Interviewer: The target is a putative pre-16S rRNA nuclease from the Parcubacteria group, possibly one domain of it: MSNSELKRILGIDFGTKKVGIAVSDEGGNFALPKIVLPNDKDLVYNVKSIIEEENINEIVIGESVNYKGEENLVMKDTKDFVEKLKEFSDALVTFEPEFLTSSQVRNTQGESKMIDASAAALILQSFLDKRNNK

The starting binder is: QSEYELAIFLMEEFLELLEKSPGKDNDILEKYAKIYYETFKEWIKEEAEENGEDEEEAEEVLEKLEEAYQEALKKIRELRRQ

Here is the predicted structure of the unmutated complex.
Amino acid sequence: MSNSELKRILGIDFGTKKVGIAVSDEGGNFALPKIVLPNDKDLVYNVKSIIEEENINEIVIGESVNYKGEENLVMKDTKDFVEKLKEFSDALVTFEPEFLTSSQVRNTQGESKMIDASAAALILQSFLDKRNNK
Amino acid sequence: QSEYELAIFLMEEFLELLEKSPGKDNDILEKYAKIYYETFKEWIKEEAEENGEDEEEAEEVLEKLEEAYQEALKKIRELRRQ
Repeated sequence: MSNSELKRILGIDFGTKKVGIAVSDEGGNFALPKIVLPNDKDLVYNVKSIIEEENINEIVIGESVNYKGEENLVMKDTKDFVEKLKEFSDALVTFEPEFLTSSQVRNTQGESKMIDASAAALILQSFLDKRNNK
Repeated sequence: QSEYELAIFLMEEFLELLEKSPGKDNDILEKYAKIYYETFKEWIKEEAEENGEDEEEAEEVLEKLEEAYQEALKKIRELRRQ
């Protein structure tokens, strides 16, 4: 089997109330907004289902730090979520620094479900651009 | 209301990323431009339904969204000539 095992990459924008989900195309070049999930007790199950359905082997999660470079409370919850995912999946998890456009989108908008999915796609796209274009 | 303007902004950002990817076949770039357009178009329709009766504003935004999409298609097609 040559290179037929291409897998998709999952982008996650972890929030206290909602989690935005994006998925890469098969070639790993473009991020596509997918869905917004509630951040509740079923979150890990819902994400596991997406990992299985989309054949995900790598997960990119936005990294949020304060202006001093210190982790905030959301990042502590995010890392706990990642540890729970590792119990169910061998997917590689990479933290991607959040860029200004993604942060501006969340700060200026309320609770539109596509905003969080678009933020996840922007985070994933930043990772894909660096991987593919150096 | 401001979410409609944000939808246009976000779609334009994703379309701009496609325009900066000249290493891809134009057919592939057009496929993803259409996927982005359809995604944000559906988002606007869903927001209009959930927020009620702002049909005229939503239609105006959908027209702007289509204009941005057609402009992106034009640019993608011009990239093939280079």

Designer: All structures and outcomes here are computed rather than measured, with each verdict on binding resting on a predicted interface score.

Interviewer: The first trial is Phe14→Leu/Lys20→Gln/Lys31→Arg. Phe14, in the binder's first helix, rests on target Ala121 and Leu122, while neither lysine has a steady contact. What happens?

Designer: The variant is far inferior by the score and has no reliable pose. Losing the broad ring against the target's helix is the likeliest cause, though the edits aren't separated.

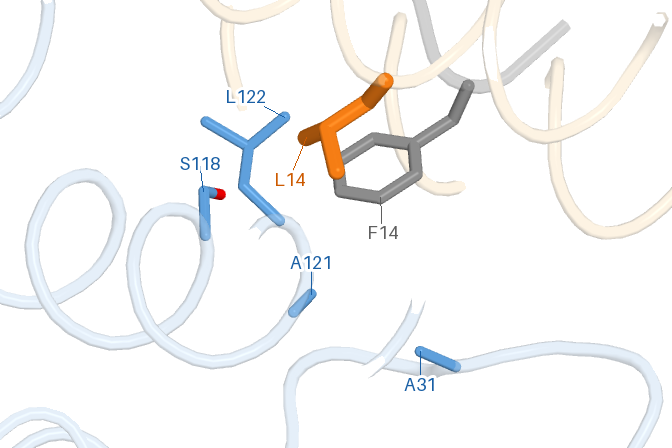
Phe14→Leu near target Ala121 and Leu122, with the old side chain gray, the new one orange and target residues blue. In every panel, a dashed line is a polar contact in that particular model; the description keeps to bonds found in a majority of the models.

Interviewer: What about Glu19→Val/Lys24→His/Ile28→Tyr? Only Lys24, in the binder's loop, touches the target, at Asn29.

Designer: This is superior by the score and becomes the incumbent. His24 hydrogen-bonds to target Asn29 and meets Phe30. Tyr28, in the second helix, also meets Phe30 and hydrogen-bonds to target Asp25 and the Gly27 backbone. Val19 makes no steady contact. Rings with polar groups plausibly suit a target loop offering both an aromatic surface and hydrogen-bond partners.

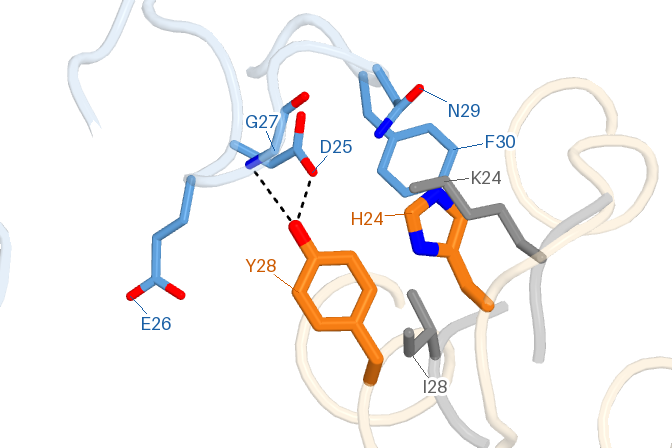
Lys24→His/Ile28→Tyr beside target Asp25, Gly27, Asn29 and Phe30.

Interviewer: Next is Leu10→Tyr/Leu29→Met/Ile35→Leu. Leu10 lies on target Ser118, Leu29 lies on Phe30, and Ile35 grazes target Leu32.

Designer: By the score, it is inferior. Tyr10 reaches target Val105, Ile115, Ser118 and Leu122, and Leu35 settles on target Leu32. But Met29 leaves Phe30, and binder Tyr28 loses its backbone hydrogen bond. The bulkier tyrosine may shift the fit elsewhere.

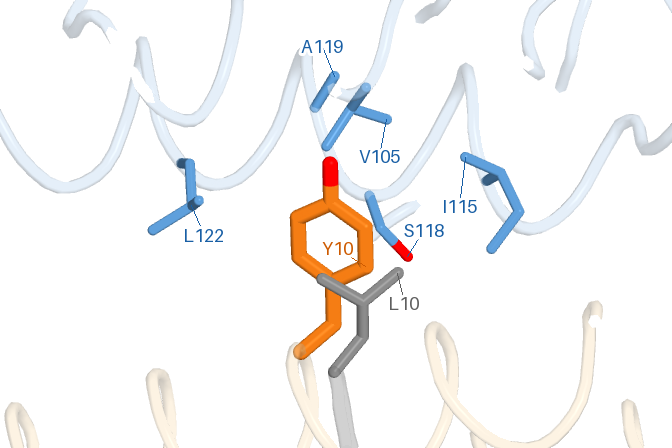
Leu10→Tyr among target Val105, Ile115, Ser118 and Leu122.

Interviewer: And Ala7→Leu/Leu17→Met/Ile35→Lys? The old residues touch target Met114, Gln125 and, faintly, Leu32, respectively.

Designer: It is about level by the score, so the incumbent stays. Each replacement keeps the same partner, suggesting that these positions have some latitude.

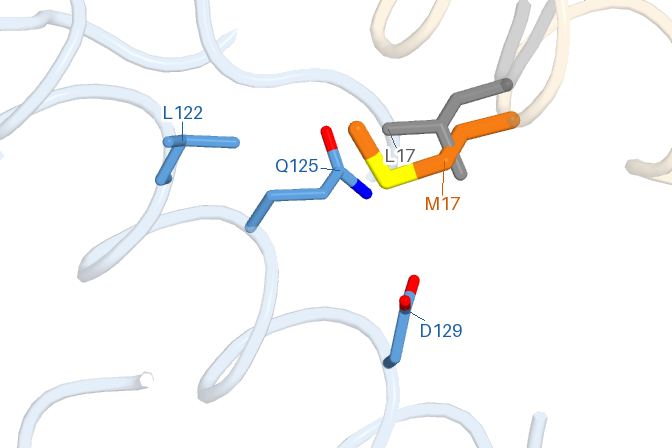
Leu17→Met near target Leu122, Gln125 and Asp129.

Interviewer: Take Ser21→Tyr/Tyr28→Arg/Glu47→Gln. Ser21 sits against target Phe30, Tyr28 holds the target loop around Asp25, and Glu47 brushes Ser112.

Designer: The result is far inferior by the score, without a dependable pose. Arginine may fail to replace Tyr28's ring and hydroxyl, or tyrosine may crowd position 21.

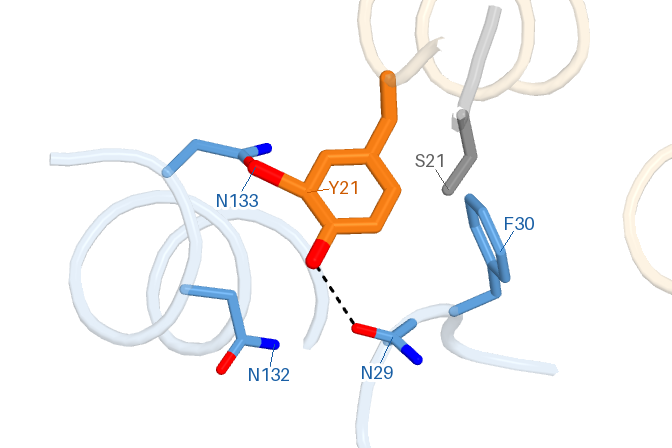
Ser21→Tyr near target Asn29 and Phe30.

Interviewer: How does Ser21→Ala/Pro22→Lys/Glu47→Asp fare? Ser21 and Glu47 have those same contacts, and Pro22 has no steady partner.

Designer: It proves superior by the score, and all three edits carry forward. Ala21 stays on target Phe30, Asp47 and binder Tyr4 now meet target Met114, and Lys22 remains free, while binder Leu10 loses Ser118. Alanine may suit the nonpolar ring better than serine, but the contacts don't clearly explain the gain.

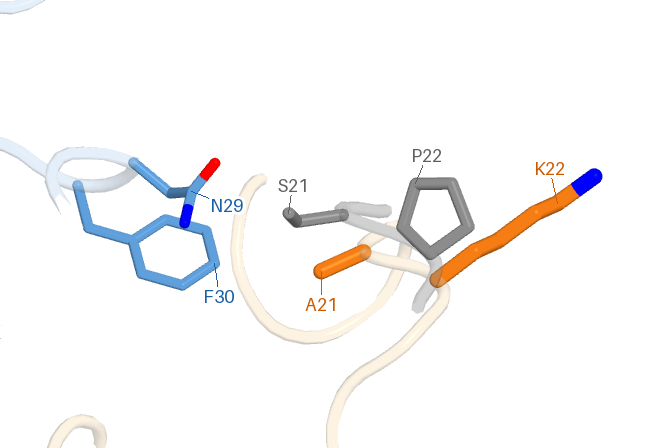
Ser21→Ala/Pro22→Lys beside target Asn29 and Phe30.

Interviewer: Now Glu3→Arg/Phe14→Met/Ile44→Leu. Glu3 skims target Ser112, Phe14 spans Pro33, Ala121 and Leu122, and Ile44 touches Met114.

Designer: That one is far inferior by the score, and its placement is uncertain. Methionine is hydrophobic but flexible, and may not fill the site as a flat ring does. The other edits could also contribute.

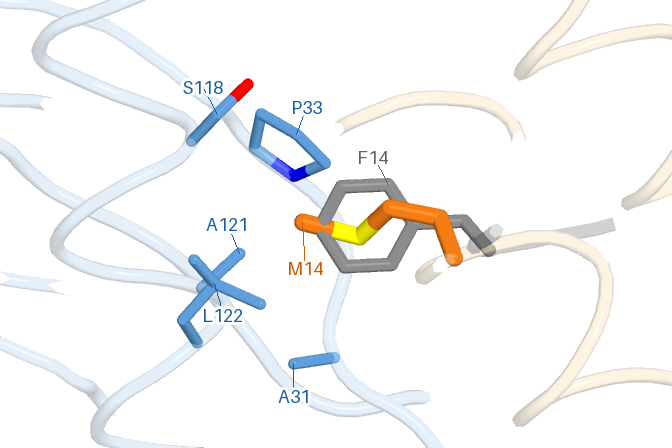
Phe14→Met among target Pro33, Ala121 and Leu122.

Interviewer: What of Leu6→Pro/Phe14→Met/Lys31→Arg? Leu6 covers target Val105 and Ile115, Phe14 sits as before, and Lys31 now forms a salt bridge with target Glu26.

Designer: Again no convincing pose emerges, and the design is far inferior by the score. Besides the lost ring, proline probably disturbs the first helix, since it lacks a backbone hydrogen-bond donor.

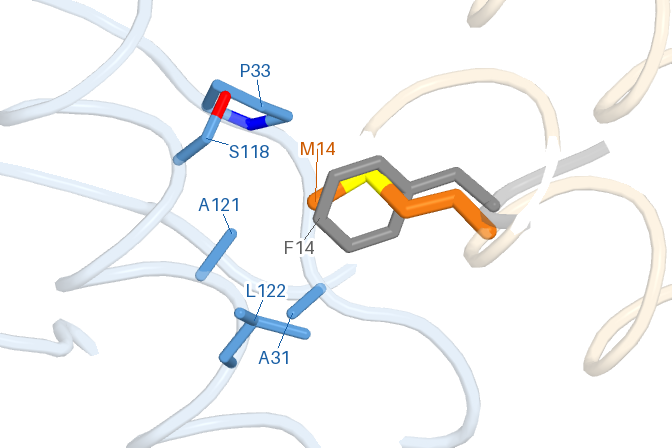
Phe14→Met with target Ala31, Pro33, Ser118, Ala121 and Leu122.

Interviewer: Consider His24→Tyr/Tyr28→His/Tyr36→Leu. His24 touches target Phe30, and Tyr28 bonds to Asp25 and Gly27. Tyr36 bonds to the target's Ala31 backbone and lies along its strand through Pro33.

Designer: The score puts it far below the incumbent. Tyr24 gains hydrogen bonds to target Asp25 and Asn29, but His28 loses steady contact and Leu36 keeps only Pro33. The original tyrosines probably supply reach and hydroxyls that the new bonds cannot make up for.

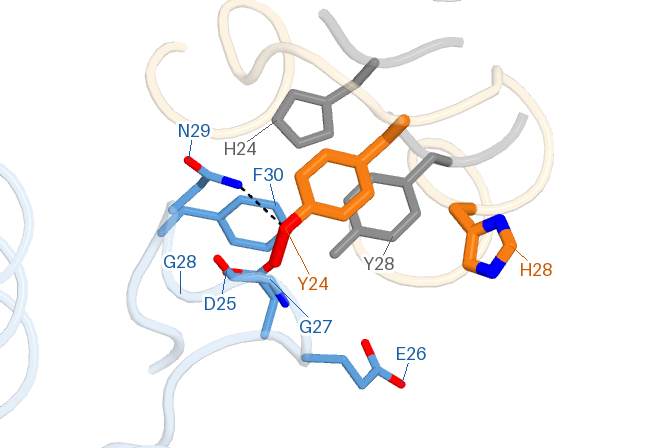
His24→Tyr/Tyr28→His beside target Asp25, Gly27, Asn29 and Phe30.

Interviewer: Then Tyr32→Ala/Ile44→Thr/Glu50→Val? Binder Tyr32 contacts target Asp25 and Leu32 and bonds to the Glu26 backbone. Ile44 touches Met114, and Glu50 just reaches Lys113.

Designer: It comes out far inferior by the score. Ala32 only grazes target Phe30, Thr44 hardly reaches Met114, and Val50 has no steady contact. Smaller side chains likely leave both ends of the interface underfilled.

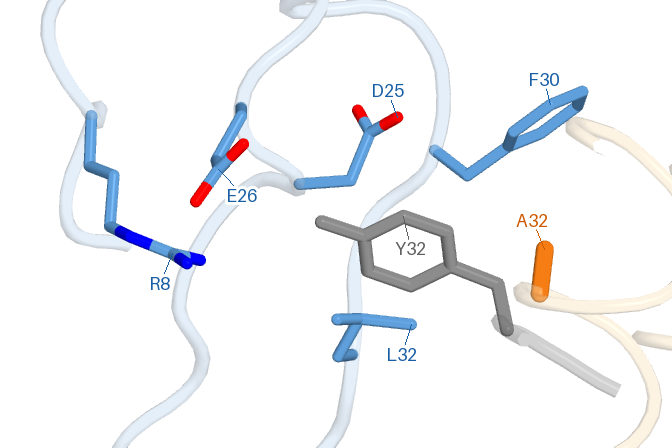
Tyr32→Ala near target Asp25, Glu26, Phe30 and Leu32.

Interviewer: Another trial is Phe14→His/Tyr36→Leu/Phe40→Asp. All three old rings touch target Pro33, alongside the other contacts of Phe14 and Tyr36.

Designer: Far inferior by the score, with no trustworthy pose. The edits probably dismantle the nonpolar cluster around Pro33, where a charged aspartate would be costly to bury.

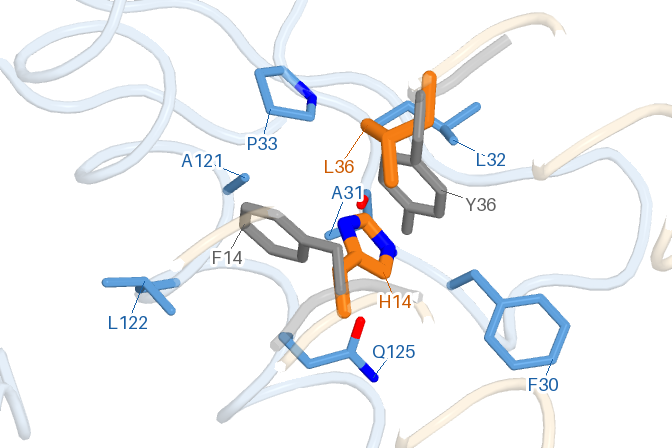
Phe14→His/Tyr36→Leu, laid onto the incumbent's pose, near target Ala31, Pro33, Ala121 and Leu122.

Interviewer: What follows from Leu6→Gln/Ala7→Val/Leu18→Asn? Leu6 meets target Val105 and Ile115, Ala7 meets Met114, and Leu18 meets Phe30.

Designer: The binder has no well-defined placement and is far inferior by the score. Two leucines facing hydrophobic partners become polar amides, which seems a likelier cause than the valine.

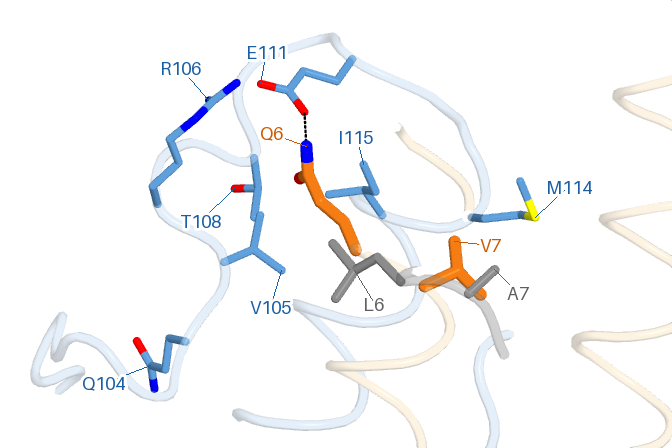
Leu6→Gln/Ala7→Val near target Val105, Met114 and Ile115.

Interviewer: And Tyr28→Thr/Lys31→Met/Asp47→Pro? Tyr28 bonds to target Asp25 and Gly27, Lys31 pairs with Glu26, and Asp47 touches Met114.

Designer: By the score, this is far inferior. None of the replacements holds a steady contact. Threonine is presumably too short to stand in for tyrosine, and proline may distort the second helix.

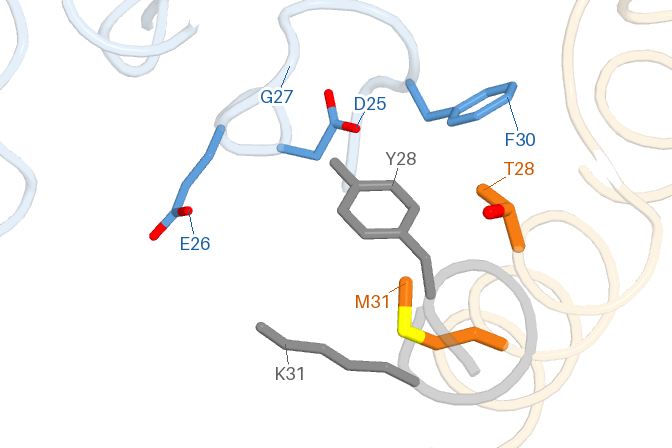
Tyr28→Thr/Lys31→Met beside target Asp25, Glu26, Gly27 and Phe30.

Interviewer: Next comes Ala7→Val/Lys31→Arg/Tyr32→Leu. Ala7 touches target Met114, Lys31 pairs with Glu26, and Tyr32 contacts target Asp25, Glu26 and Leu32.

Designer: This variant is superior by the score and takes over as incumbent. Val7 keeps Met114, Arg31 gives up the salt bridge, and binder Leu32 lies on target Asp25 and Phe30. Tyr28 trades its Gly27 bond for one to Asn29 and regains Phe30. Leucine may supply bulk that alanine lacked while letting Tyr28 resettle, though no edit is isolated. Val7 and Arg31 are evidently tolerable here, despite appearing in earlier losses.

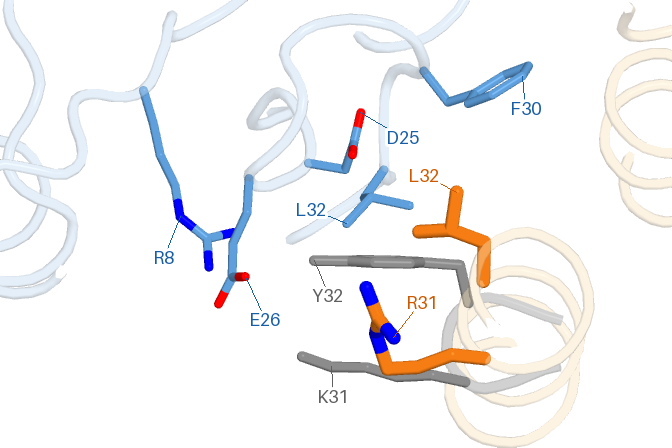
Tyr32→Leu/Lys31→Arg near target Asp25, Glu26, Phe30 and Leu32.

Interviewer: How about Leu17→Ile/Phe40→Leu/Trp43→Leu? Leu17 touches target Phe30 and Gln125, Phe40 touches Pro33, and Trp43 covers Pro33, Met114 and Ala117.

Designer: The score is essentially unchanged, and the incumbent remains. Ile17 keeps Phe30, Leu40 makes only glancing contacts, and Leu43 lies on target Lys113 and Met114. Nonpolar character may matter more than rings at 40 and 43.

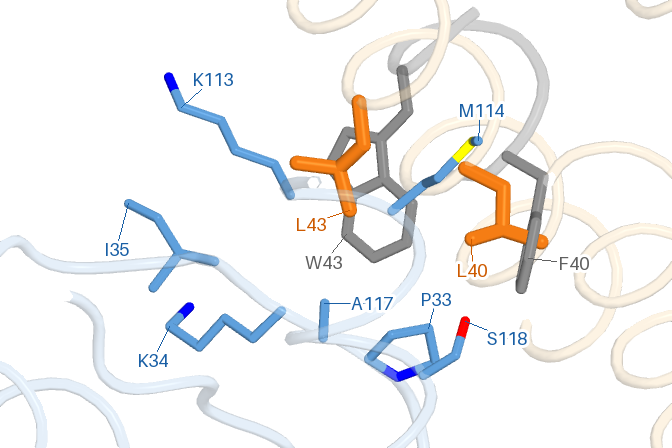
Trp43→Leu/Phe40→Leu near target Pro33, Lys113, Met114 and Ala117.

Interviewer: And Leu6→Glu/Phe14→Leu/Leu17→Ile? Leu6 now touches target Thr108 and Ile115. Phe14 spans Pro33, Ser118, Ala121 and Leu122, and Leu17 sits as before.

Designer: It is far inferior by the score. Glu6 keeps Ile115 but approaches the like-charged target Glu111, and Leu14 retains only Pro33. Ile17 keeps both partners and appeared in a neutral trial, so repulsion and the lost ring are the likelier causes.

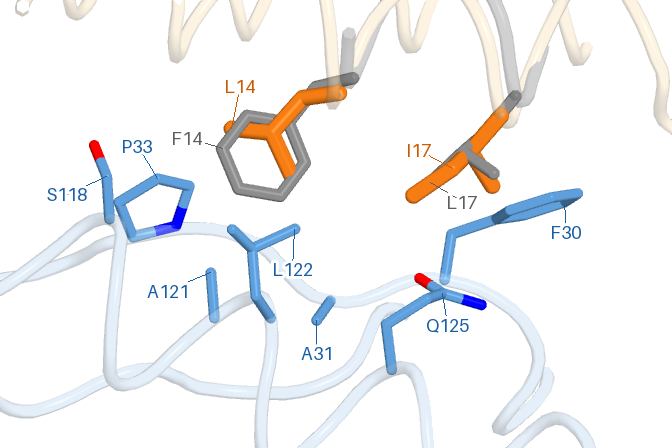
Phe14→Leu/Leu17→Ile near target Phe30, Pro33, Ala121, Leu122 and Gln125.

Interviewer: Which design is best overall?

Designer: The incumbent carrying Ala7→Val/Glu19→Val/Ser21→Ala/Pro22→Lys/Lys24→His/Ile28→Tyr/Lys31→Arg/Tyr32→Leu/Glu47→Asp. It is far superior to the start by the score, with a confidently predicted interface.

Its sequence is: QSEYELVIFLMEEFLELLVKAKGHDNDYLERLAKIYYETFKEWIKEDAEENGEDEEEAEEVLEKLEEAYQEALKKIRELRRQ

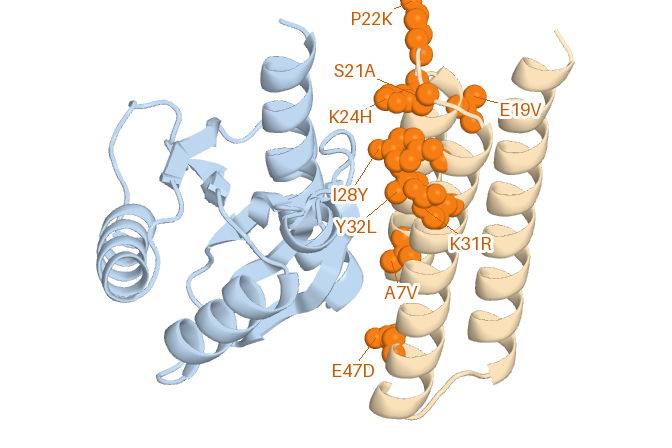
The whole final complex, with the target pale blue, the binder pale orange and side chains that differ from the start as orange spheres.

Interviewer: So what does this target want from a binder?

Designer: The predictions favor Phe14 bridging target Pro33 and the helix at Ala121 and Leu122, Leu6 and Leu10 against target Ile115, and Tyr36 bonding to the target's Ala31 backbone. Around target Phe30, they favor nonpolar binder residues at 17, 18, 29 and 32, a small one at 21, and His24, with Tyr28 reaching target Asp25 and Asn29. Binder positions 7, 40 and 43 accept several nonpolar shapes, and the salt bridge from 31 appears dispensable.

They disfavor replacing Phe14, Tyr28 or Tyr36, putting polar or charged groups on hydrophobic patches, shrinking 32 to alanine, and placing proline within the helices. Since edits always come in groups, each of these preferences is an inference.